# Nanobody variants against a phage tail assembly protein

The target is a phage tail assembly protein from Aliarcobacter butzleri, or possibly one domain of it.

Target sequence: MNTTGSEKVKAYIGDMELEFETPLNVGGKEISKITLREPTVEDLEAVEHMESKLRQTYTIIANIGGFTVDEVRKFPSQVFMRLQEKVSPFLF

Starting nanobody (VHH) sequence: QLQLVESGGGLVQAGGSMRLSCAASGSIIDYILGWHRQAPGKQRELVAAIGLFGAIYDDSVKGRFTISRDNTKNTVYLQMNSLKVEDTAVYYCARWNYLTNEADYWGQGTQVTVSS

Backbone model:
Amino acid sequence: MNTTGSEKVKAYIGDMELEFETPLNVGGKEISKITLREPTVEDLEAVEHMESKLRQTYTIIANIGGFTVDEVRKFPSQVFMRLQEKVSPFLF
Amino acid sequence: QLQLVESGGGLVQAGGSMRLSCAASGSIIDYILGWHRQAPGKQRELVAAIGLFGAIYDDSVKGRFTISRDNTKNTVYLQMNSLKVEDTAVYYCARWNYLTNEADYWGQGTQVTVSS
Repeated sequence: MNTTGSEKVKAYIGDMELEFETPLNVGGKEISKITLREPTVEDLEAVEHMESKLRQTYTIIANIGGFTVDEVRKFPSQVFMRLQEKVSPFLF
Repeated sequence: QLQLVESGGGLVQAGGSMRLSCAASGSIIDYILGWHRQAPGKQRELVAAIGLFGAIYDDSVKGRFTISRDNTKNTVYLQMNSLKVEDTAVYYCARWNYLTNEADYWGQGTQVTVSS
């Protein structure tokens, strides 16, 4: 905590990445890495009123990762849980 | 790999202040972190939790306790003011799981004792 009055912050946290040892199949295409861009306020707003935290989470992952919701809903659970950890501090 | 180490507990008079620290073994950017407490004979209960932008507090500590995080030091703090005897407990740093609304990893705990 800064006790001198003004607060300085980094404007961006940056992209979030998950790399795979064995490619993940998404919509018929094999990929070795998922990159999630840092969410904007607009991204957070788009999921704000969803009652299900799970739905909020896979929807924002779809939007910031460049996937459809149907694609994210078919990710292996282990992949989803790792992505969920990365985005959940923004949703809290 | 995640390790959480609490410090800062001890004995304090009612009305006093105390600051707890929770040092993580690595980056905390990917985590929601928080504090729970367990008084003798009671269940462990949430005190406060903090994400990147927001924090939540149990009603019993609102206005008296402040949670904060320093991502460059990988540390979360709990500033406790206007302490009451009822705040006496072991305080645990914990990783909060957003989907389940439960802690899923715990530190060892630090004793806070508030004397009248």

The site is mostly helical. It combines a hydrophobic stretch at the target's C-terminus, Pro89 to Phe92, with the loop residue Ile13 and polar or charged residues such as Lys53, Gln56, Gln84 and Lys86. Residues are numbered sequentially along each chain, with no antibody numbering scheme.

Every structure and binding effect described here is a computational prediction, and none is a measurement. Each candidate is made from the incumbent, the best design so far, and is compared with it.

## CDR1 and CDR2 at the hydrophobic patch

Does p.Leu52Gly undermine what the starting design already does well? The binder's Leu52, in CDR2, rests against target Ile13, Pro89 and Phe90, and its backbone hydrogen-bonds to that of Pro89.

Prediction: Yes, severely, and the starting design remains the incumbent. The candidate cannot be placed reliably on the target. Glycine removes the side chain that spans three hydrophobic residues, and its flexibility may also unsettle the backbone hydrogen bond.

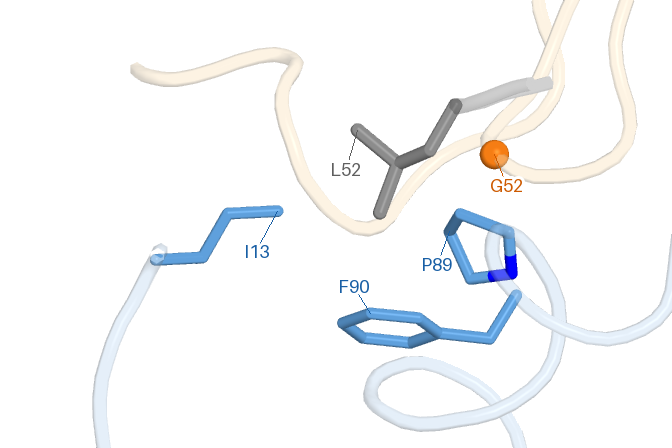
The p.Leu52Gly candidate is laid onto the incumbent's pose, with the old side chain in gray, the new residue in orange and target Ile13, Pro89 and Phe90 in blue. The close-ups each come from a single predicted structure, whose polar contacts are dashed; the description keeps to bonds found in a majority of the models.

What do p.Ile29Leu and p.Phe53Val together do to the strength of the complex? The binder's Ile29, in CDR1, touches target Ile13, while its Phe53, in CDR2, lies against target Phe90.

Prediction: They strengthen it, and both are carried forward. Leu29 and Val53 keep the same partners, so the contacts alone do not explain the gain. The new hydrophobic shapes may fit more comfortably, but neither mutation can be credited separately.

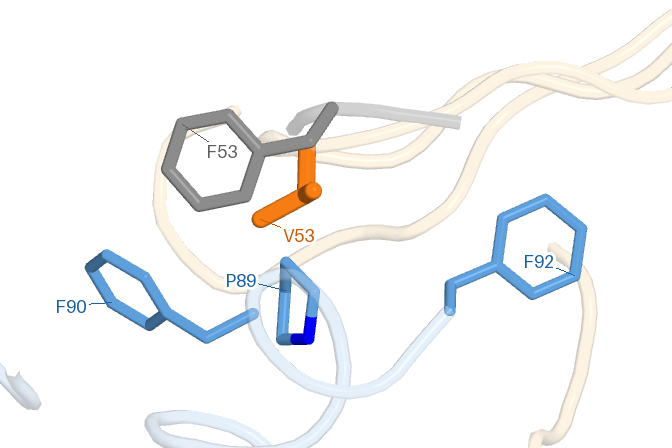
The p.Phe53Val mutation is shown beside target Pro89, Phe90 and Phe92.

Could p.Ile56Lys weaken the interaction? The binder's Ile56, in CDR2, sits against Phe92 at the end of the target chain.

Prediction: Unlikely; it should strengthen it, and Lys56 joins the incumbent. The contact with Phe92 persists and no new partner appears. One possible reason is that lysine can lay its carbon chain against the ring while offering a charged tip to water.

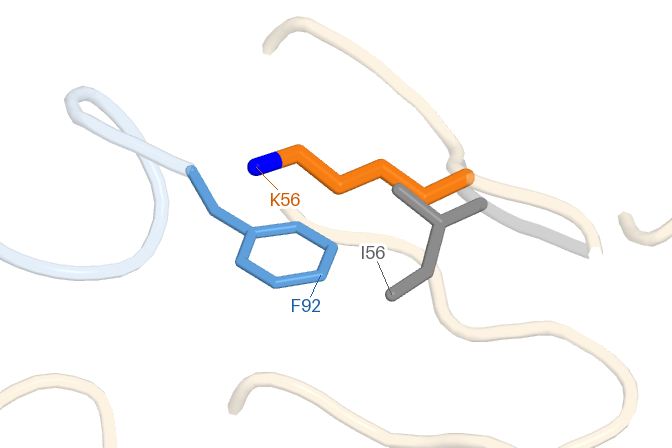
The p.Ile56Lys mutation is shown with target Phe92.

## CDR3 and CDR1 along the helices

Does p.Leu99Gln undermine the incumbent's hold on the target? The binder's Leu99, in CDR3, nestles among target Lys53, Met81 and Gln84.

Prediction: Yes, it undermines it greatly, so Leu99 stays. No dependable bound arrangement emerges. A polar amide is probably a poor substitute for leucine against methionine and the carbon portions of the other two side chains.

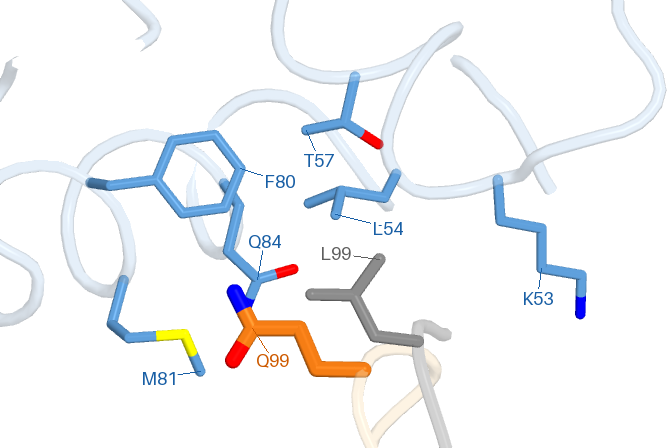
The p.Leu99Gln candidate is laid onto the incumbent's pose near target Lys53, Thr57, Met81 and Gln84.

What does p.Leu99Ser do to the strength of the complex? It puts a small polar residue in place of the same leucine, beside target Lys53, Met81 and Gln84.

Prediction: It weakens it sharply, and the incumbent stands. This candidate also lacks a trustworthy pose. Serine probably leaves much of leucine's space empty and offers little nonpolar surface.

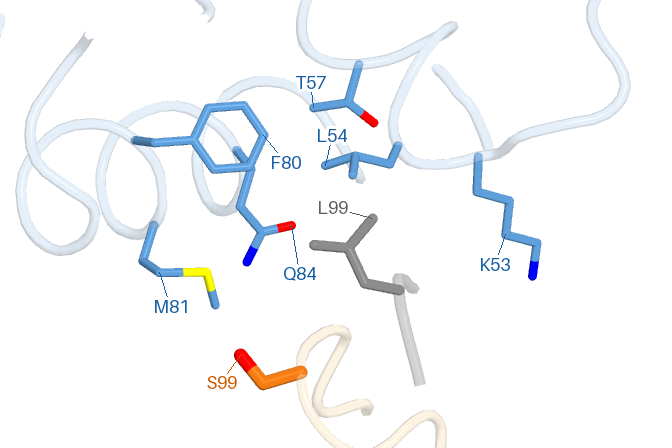
The p.Leu99Ser candidate is laid onto the incumbent's pose near target Lys53, Thr57, Met81 and Gln84.

Could p.Asp30Lys weaken the interaction? The binder's Asp30, in CDR1, leans on target Lys86 and forms a salt bridge with it.

Prediction: Yes, it likely weakens it, and Asp30 is kept. Lys30 only grazes target Glu85 and Pro89. Reversing the charge removes the pairing with Lys86, which plausibly accounts for the loss.

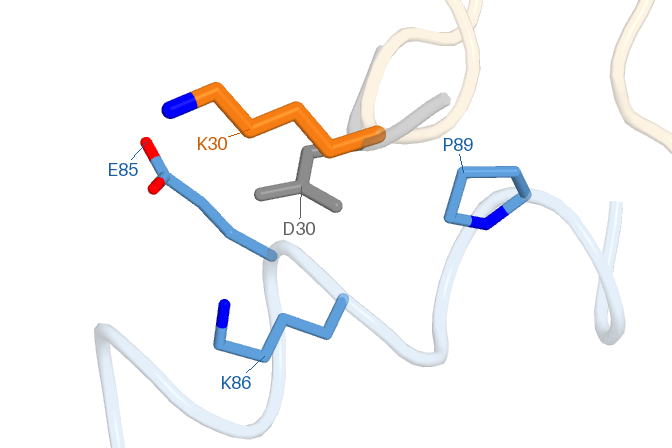
The p.Asp30Lys mutation is shown with target Glu85, Lys86 and Pro89.

Does p.Leu99Tyr undermine what the incumbent does well? Here an aromatic side chain replaces the leucine that touches target Lys53, Met81 and Gln84.

Prediction: No, it builds on it, and this candidate becomes the incumbent. Tyr99 keeps Lys53 and Gln84, gives up Met81, and reaches target Thr57 and Ser88, with a hydrogen bond to Thr57. Its ring probably supplies the packing surface that glutamine and serine lack, while also carrying a polar group.

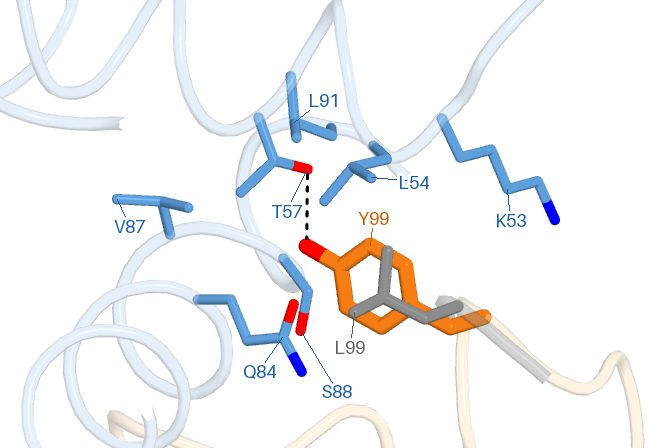
The p.Leu99Tyr mutation is shown among target Lys53, Thr57, Gln84 and Ser88.

What do p.Asp30Arg and p.Tyr99Phe do to the strength of the complex? The binder's Asp30 pairs with target Lys86, close to the like-charged Glu85. Its Tyr99 touches target Lys53, Thr57, Gln84 and Ser88 and hydrogen-bonds to Thr57.

Prediction: They weaken it greatly, and neither is kept. Arg30 puts a positive charge near Lys86. Phe99 retains most of the packing but loses the hydrogen bond and Ser88, and the binder's Ile32 also parts from Ser88. Both repulsion and the missing hydroxyl may contribute, in unknown shares.

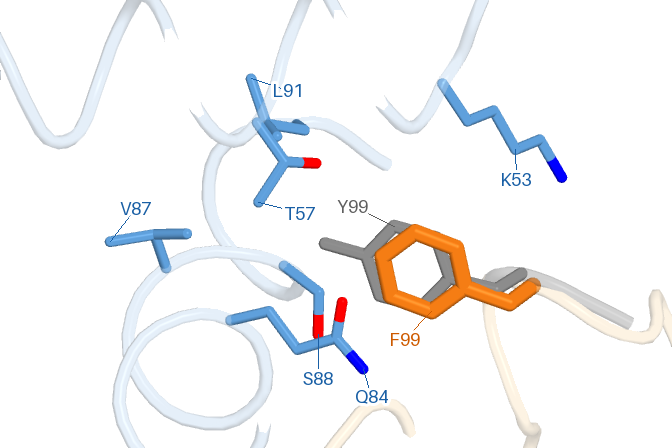
The p.Tyr99Phe mutation is shown among target Lys53, Thr57, Gln84 and Ser88.

Could p.Arg95His with p.Tyr98Ala weaken the interaction? In the incumbent's CDR3, Arg95 forms a salt bridge with target Glu85. Its Tyr98 lies against target Lys53, Ser88, Leu91 and Phe92, with a hydrogen bond to Gln56 and a backbone hydrogen bond to Lys53.

Prediction: Yes, likely by a wide margin, so the incumbent is unchanged. The pose becomes too uncertain to interpret. Removing such a well-connected ring is a plausible cause, although histidine is also shorter than arginine and usually uncharged.

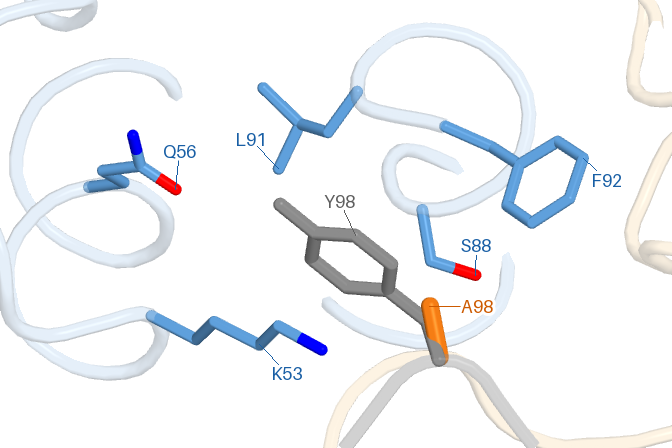
The candidate carrying p.Tyr98Ala is laid onto the incumbent's pose near target Lys53, Gln56, Ser88, Leu91 and Phe92.

## Around the target's C-terminal helix

Does p.Val53Tyr undermine the incumbent's fit? The binder's Val53 rests on target Phe90.

Prediction: Yes, badly, and Val53 stays. Tyr53 still meets Phe90 and also reaches target Leu44, so lost contacts do not explain the result. Since phenylalanine fits here in the starting design, burial of the hydroxyl may matter as well as bulk.

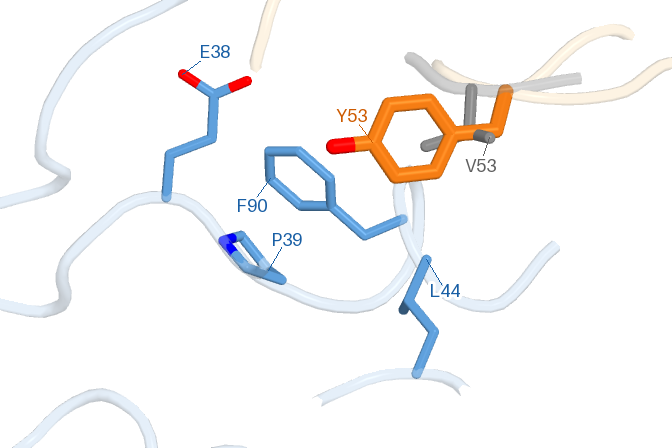
The p.Val53Tyr mutation is shown with target Glu38, Pro39, Leu44 and Phe90.

What do p.Tyr31Pro and p.Leu52Ile do to the strength of the complex? The binder's Tyr31, in CDR1, brushes target Glu85 and Pro89. Its Leu52 contacts target Ile13, Pro89 and Phe90 and makes the backbone hydrogen bond with Pro89.

Prediction: They weaken it severely, and both are dropped. The nanobody shifts position, neither new residue keeps a consistent target contact, and its Asp30 loses both packing and salt bridge with Lys86. Proline may distort CDR1, and isoleucine's branch near the backbone may disturb CDR2, but the effects cannot be separated.

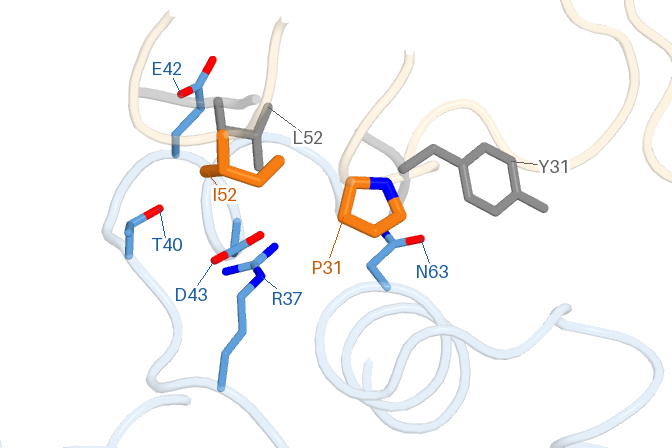
The p.Leu52Ile and p.Tyr31Pro mutations are shown with the incumbent laid onto the new pose, near target Arg37, Thr40, Glu42, Asp43 and Asn63.

Could p.Arg95Lys weaken the interaction? The binder's Arg95 is the salt-bridge partner of target Glu85.

Prediction: Unlikely; it should stay similar, and the incumbent keeps Arg95. Lys95 makes only glancing contact with Glu85, while the binder's Tyr31 now settles against that residue. Either the salt bridge contributes little, or the retained charge and new packing make up for it.

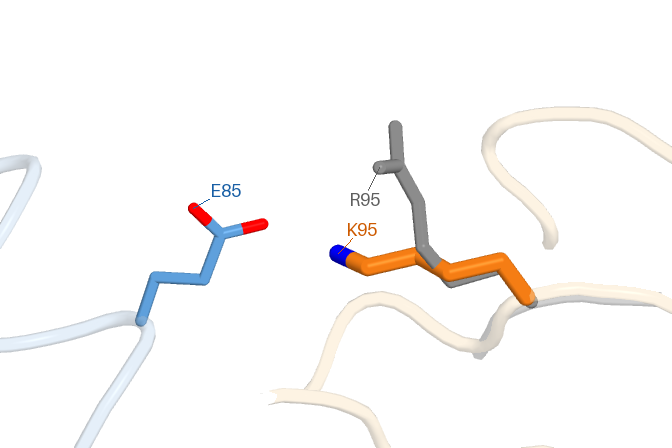
The p.Arg95Lys mutation is shown with target Glu85.

Do p.Asp30Tyr and p.Tyr99Gln undermine what the incumbent does well? The binder's Asp30 bridges to target Lys86 near Glu85, and its Tyr99 spans target Lys53, Thr57, Gln84 and Ser88, hydrogen-bonding to Thr57.

Prediction: Yes, they undermine it, and neither is carried forward. Tyr30 touches target Met16 and Lys86 without a salt bridge. Gln99 keeps a hydrogen bond to Thr57 but packs only against Gln84. The lost charge pair and reduced packing could each matter, and retaining the hydrogen bond is apparently not enough.

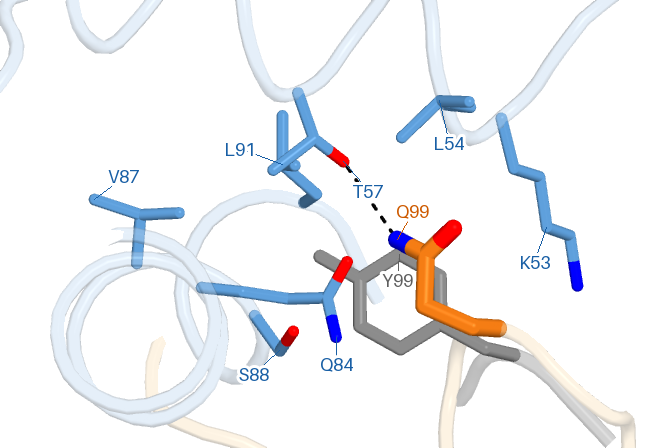
The p.Tyr99Gln mutation is shown among target Lys53, Thr57, Gln84 and Ser88.

## The surroundings of target Pro89 and Phe92

What do p.Leu52Tyr and p.Lys56Arg do to the strength of the complex? The binder's Leu52 meets target Ile13, Pro89 and Phe90, and its Lys56 lies along target Phe92.

Prediction: They weaken it greatly, and the incumbent stands. Both new residues keep the same partners, and the backbone hydrogen bond to Pro89 survives, so the contacts leave the drop unexplained. Crowding by either larger side chain is one possibility.

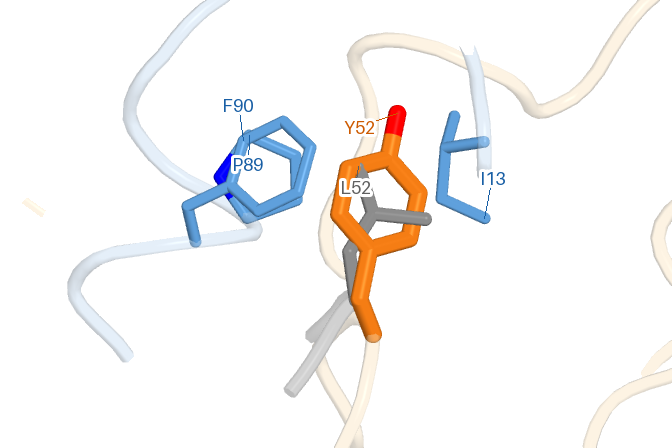
The p.Leu52Tyr mutation is shown with target Ile13, Pro89 and Phe90.

Could p.Ile32Tyr weaken the interaction? The binder's Ile32, in CDR1, is tucked against target Ser88, Pro89 and Phe92.

Prediction: Yes, it likely weakens it a great deal, so Ile32 stays. No convincing placement on the target is found. A space that suits isoleucine probably cannot take a longer, rigid ring with a polar tip.

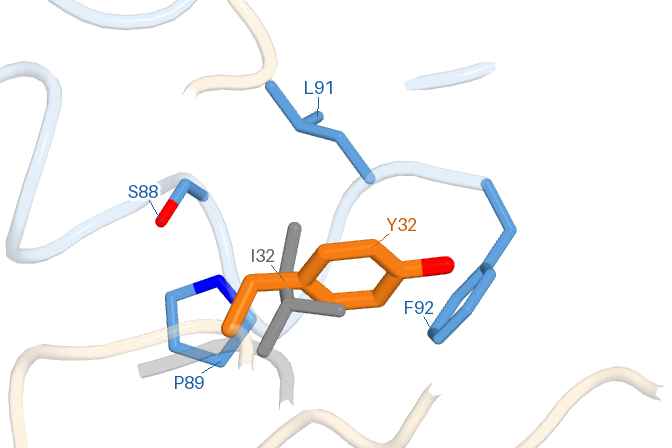
The p.Ile32Tyr mutation is shown with target Ser88, Pro89, Leu91 and Phe92.

Does p.Tyr98Leu undermine the incumbent's hold? The binder's Tyr98 contacts target Lys53, Ser88, Leu91 and Phe92, with hydrogen bonds to Gln56 and, through the backbone, Lys53.

Prediction: Yes, severely, and Tyr98 is retained. The candidate has no reliable pose. Hydrophobicity alone seems insufficient here, since leucine offers neither the flat ring nor a side-chain partner for Gln56.

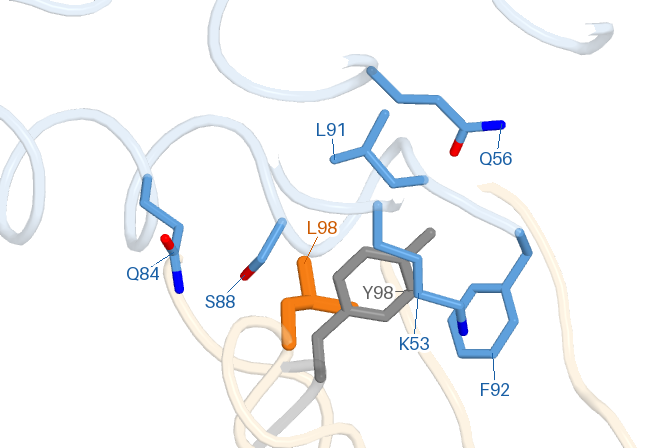
The p.Tyr98Leu mutation is shown among target Lys53, Gln56, Ser88, Leu91 and Phe92.

What do p.Gly51Phe and p.Tyr98His do to the strength of the complex? The binder's Gly51, in CDR2, lightly touches target Pro89 and Phe92, while its Tyr98 engages target Lys53, Gln56, Ser88, Leu91 and Phe92.

Prediction: They weaken it sharply, and neither is adopted. The bound arrangement is again uncertain. Phenylalanine may not fit where glycine sits, and histidine may fall short of tyrosine's partners, but this pair isolates neither effect.

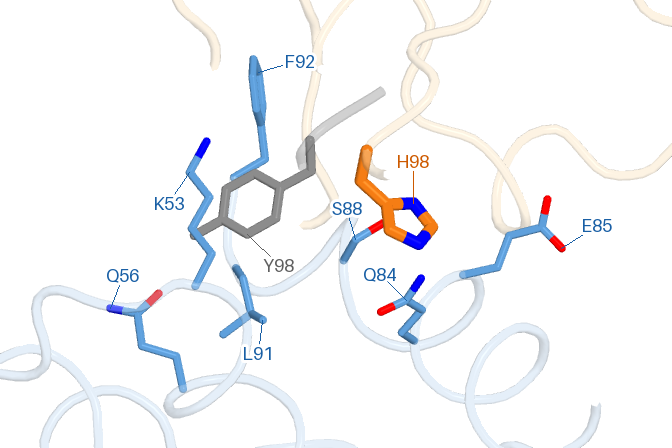
The candidate carrying p.Tyr98His is laid onto the incumbent's pose near target Lys53, Gln56, Ser88, Leu91 and Phe92.

## The interface as a whole

The best design of the series carries p.Ile29Leu, p.Phe53Val, p.Ile56Lys and p.Leu99Tyr. It is predicted to bind far better than the starting design, and its interface is modelled with confidence.

Final sequence: QLQLVESGGGLVQAGGSMRLSCAASGSILDYILGWHRQAPGKQRELVAAIGLVGAKYDDSVKGRFTISRDNTKNTVYLQMNSLKVEDTAVYYCARWNYYTNEADYWGQGTQVTVSS

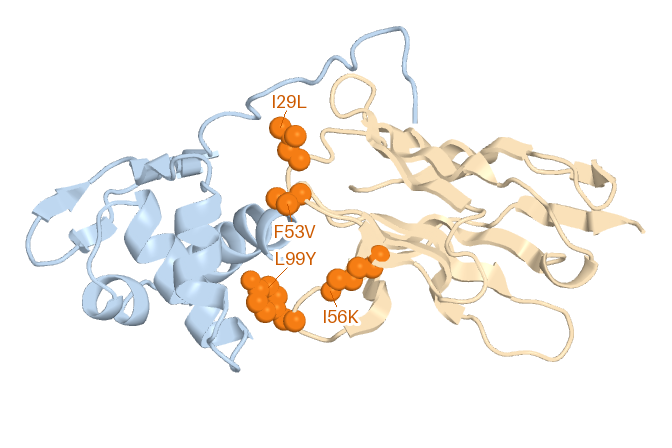
The whole final complex is shown with the target in pale blue, the binder in pale orange and the side chains that differ from the start as orange spheres.

The predictions favor a close fit around the target's hydrophobic C-terminus. The binder's Ile32 and Leu52 cover target Pro89, and Ile32 joins Ala49, Lys56, Trp96 and Tyr98 around target Phe92, although Ala49 and Trp96 are never varied. Medium-sized aliphatic side chains appear to suit binder positions 32 and 52. Leu29 and Val53 are favored as a pair, and lysine is preferred to isoleucine at 56.

Along the helices, the predictions favor tyrosines at binder positions 98 and 99, which combine broad packing with hydrogen bonds to target Gln56 and Thr57. They also favor aspartate at 30, opposite target Lys86, while position 95 accepts arginine or lysine.

The changes to avoid in the binder, on these predictions, are glycine at 52, tyrosine at 32 or 53, leucine at 98, serine or glutamine at 99, and a positive charge at 30. Proline at 31, phenylalanine at 51, and isoleucine or tyrosine at 52 also call for caution, though each is seen only alongside another mutation.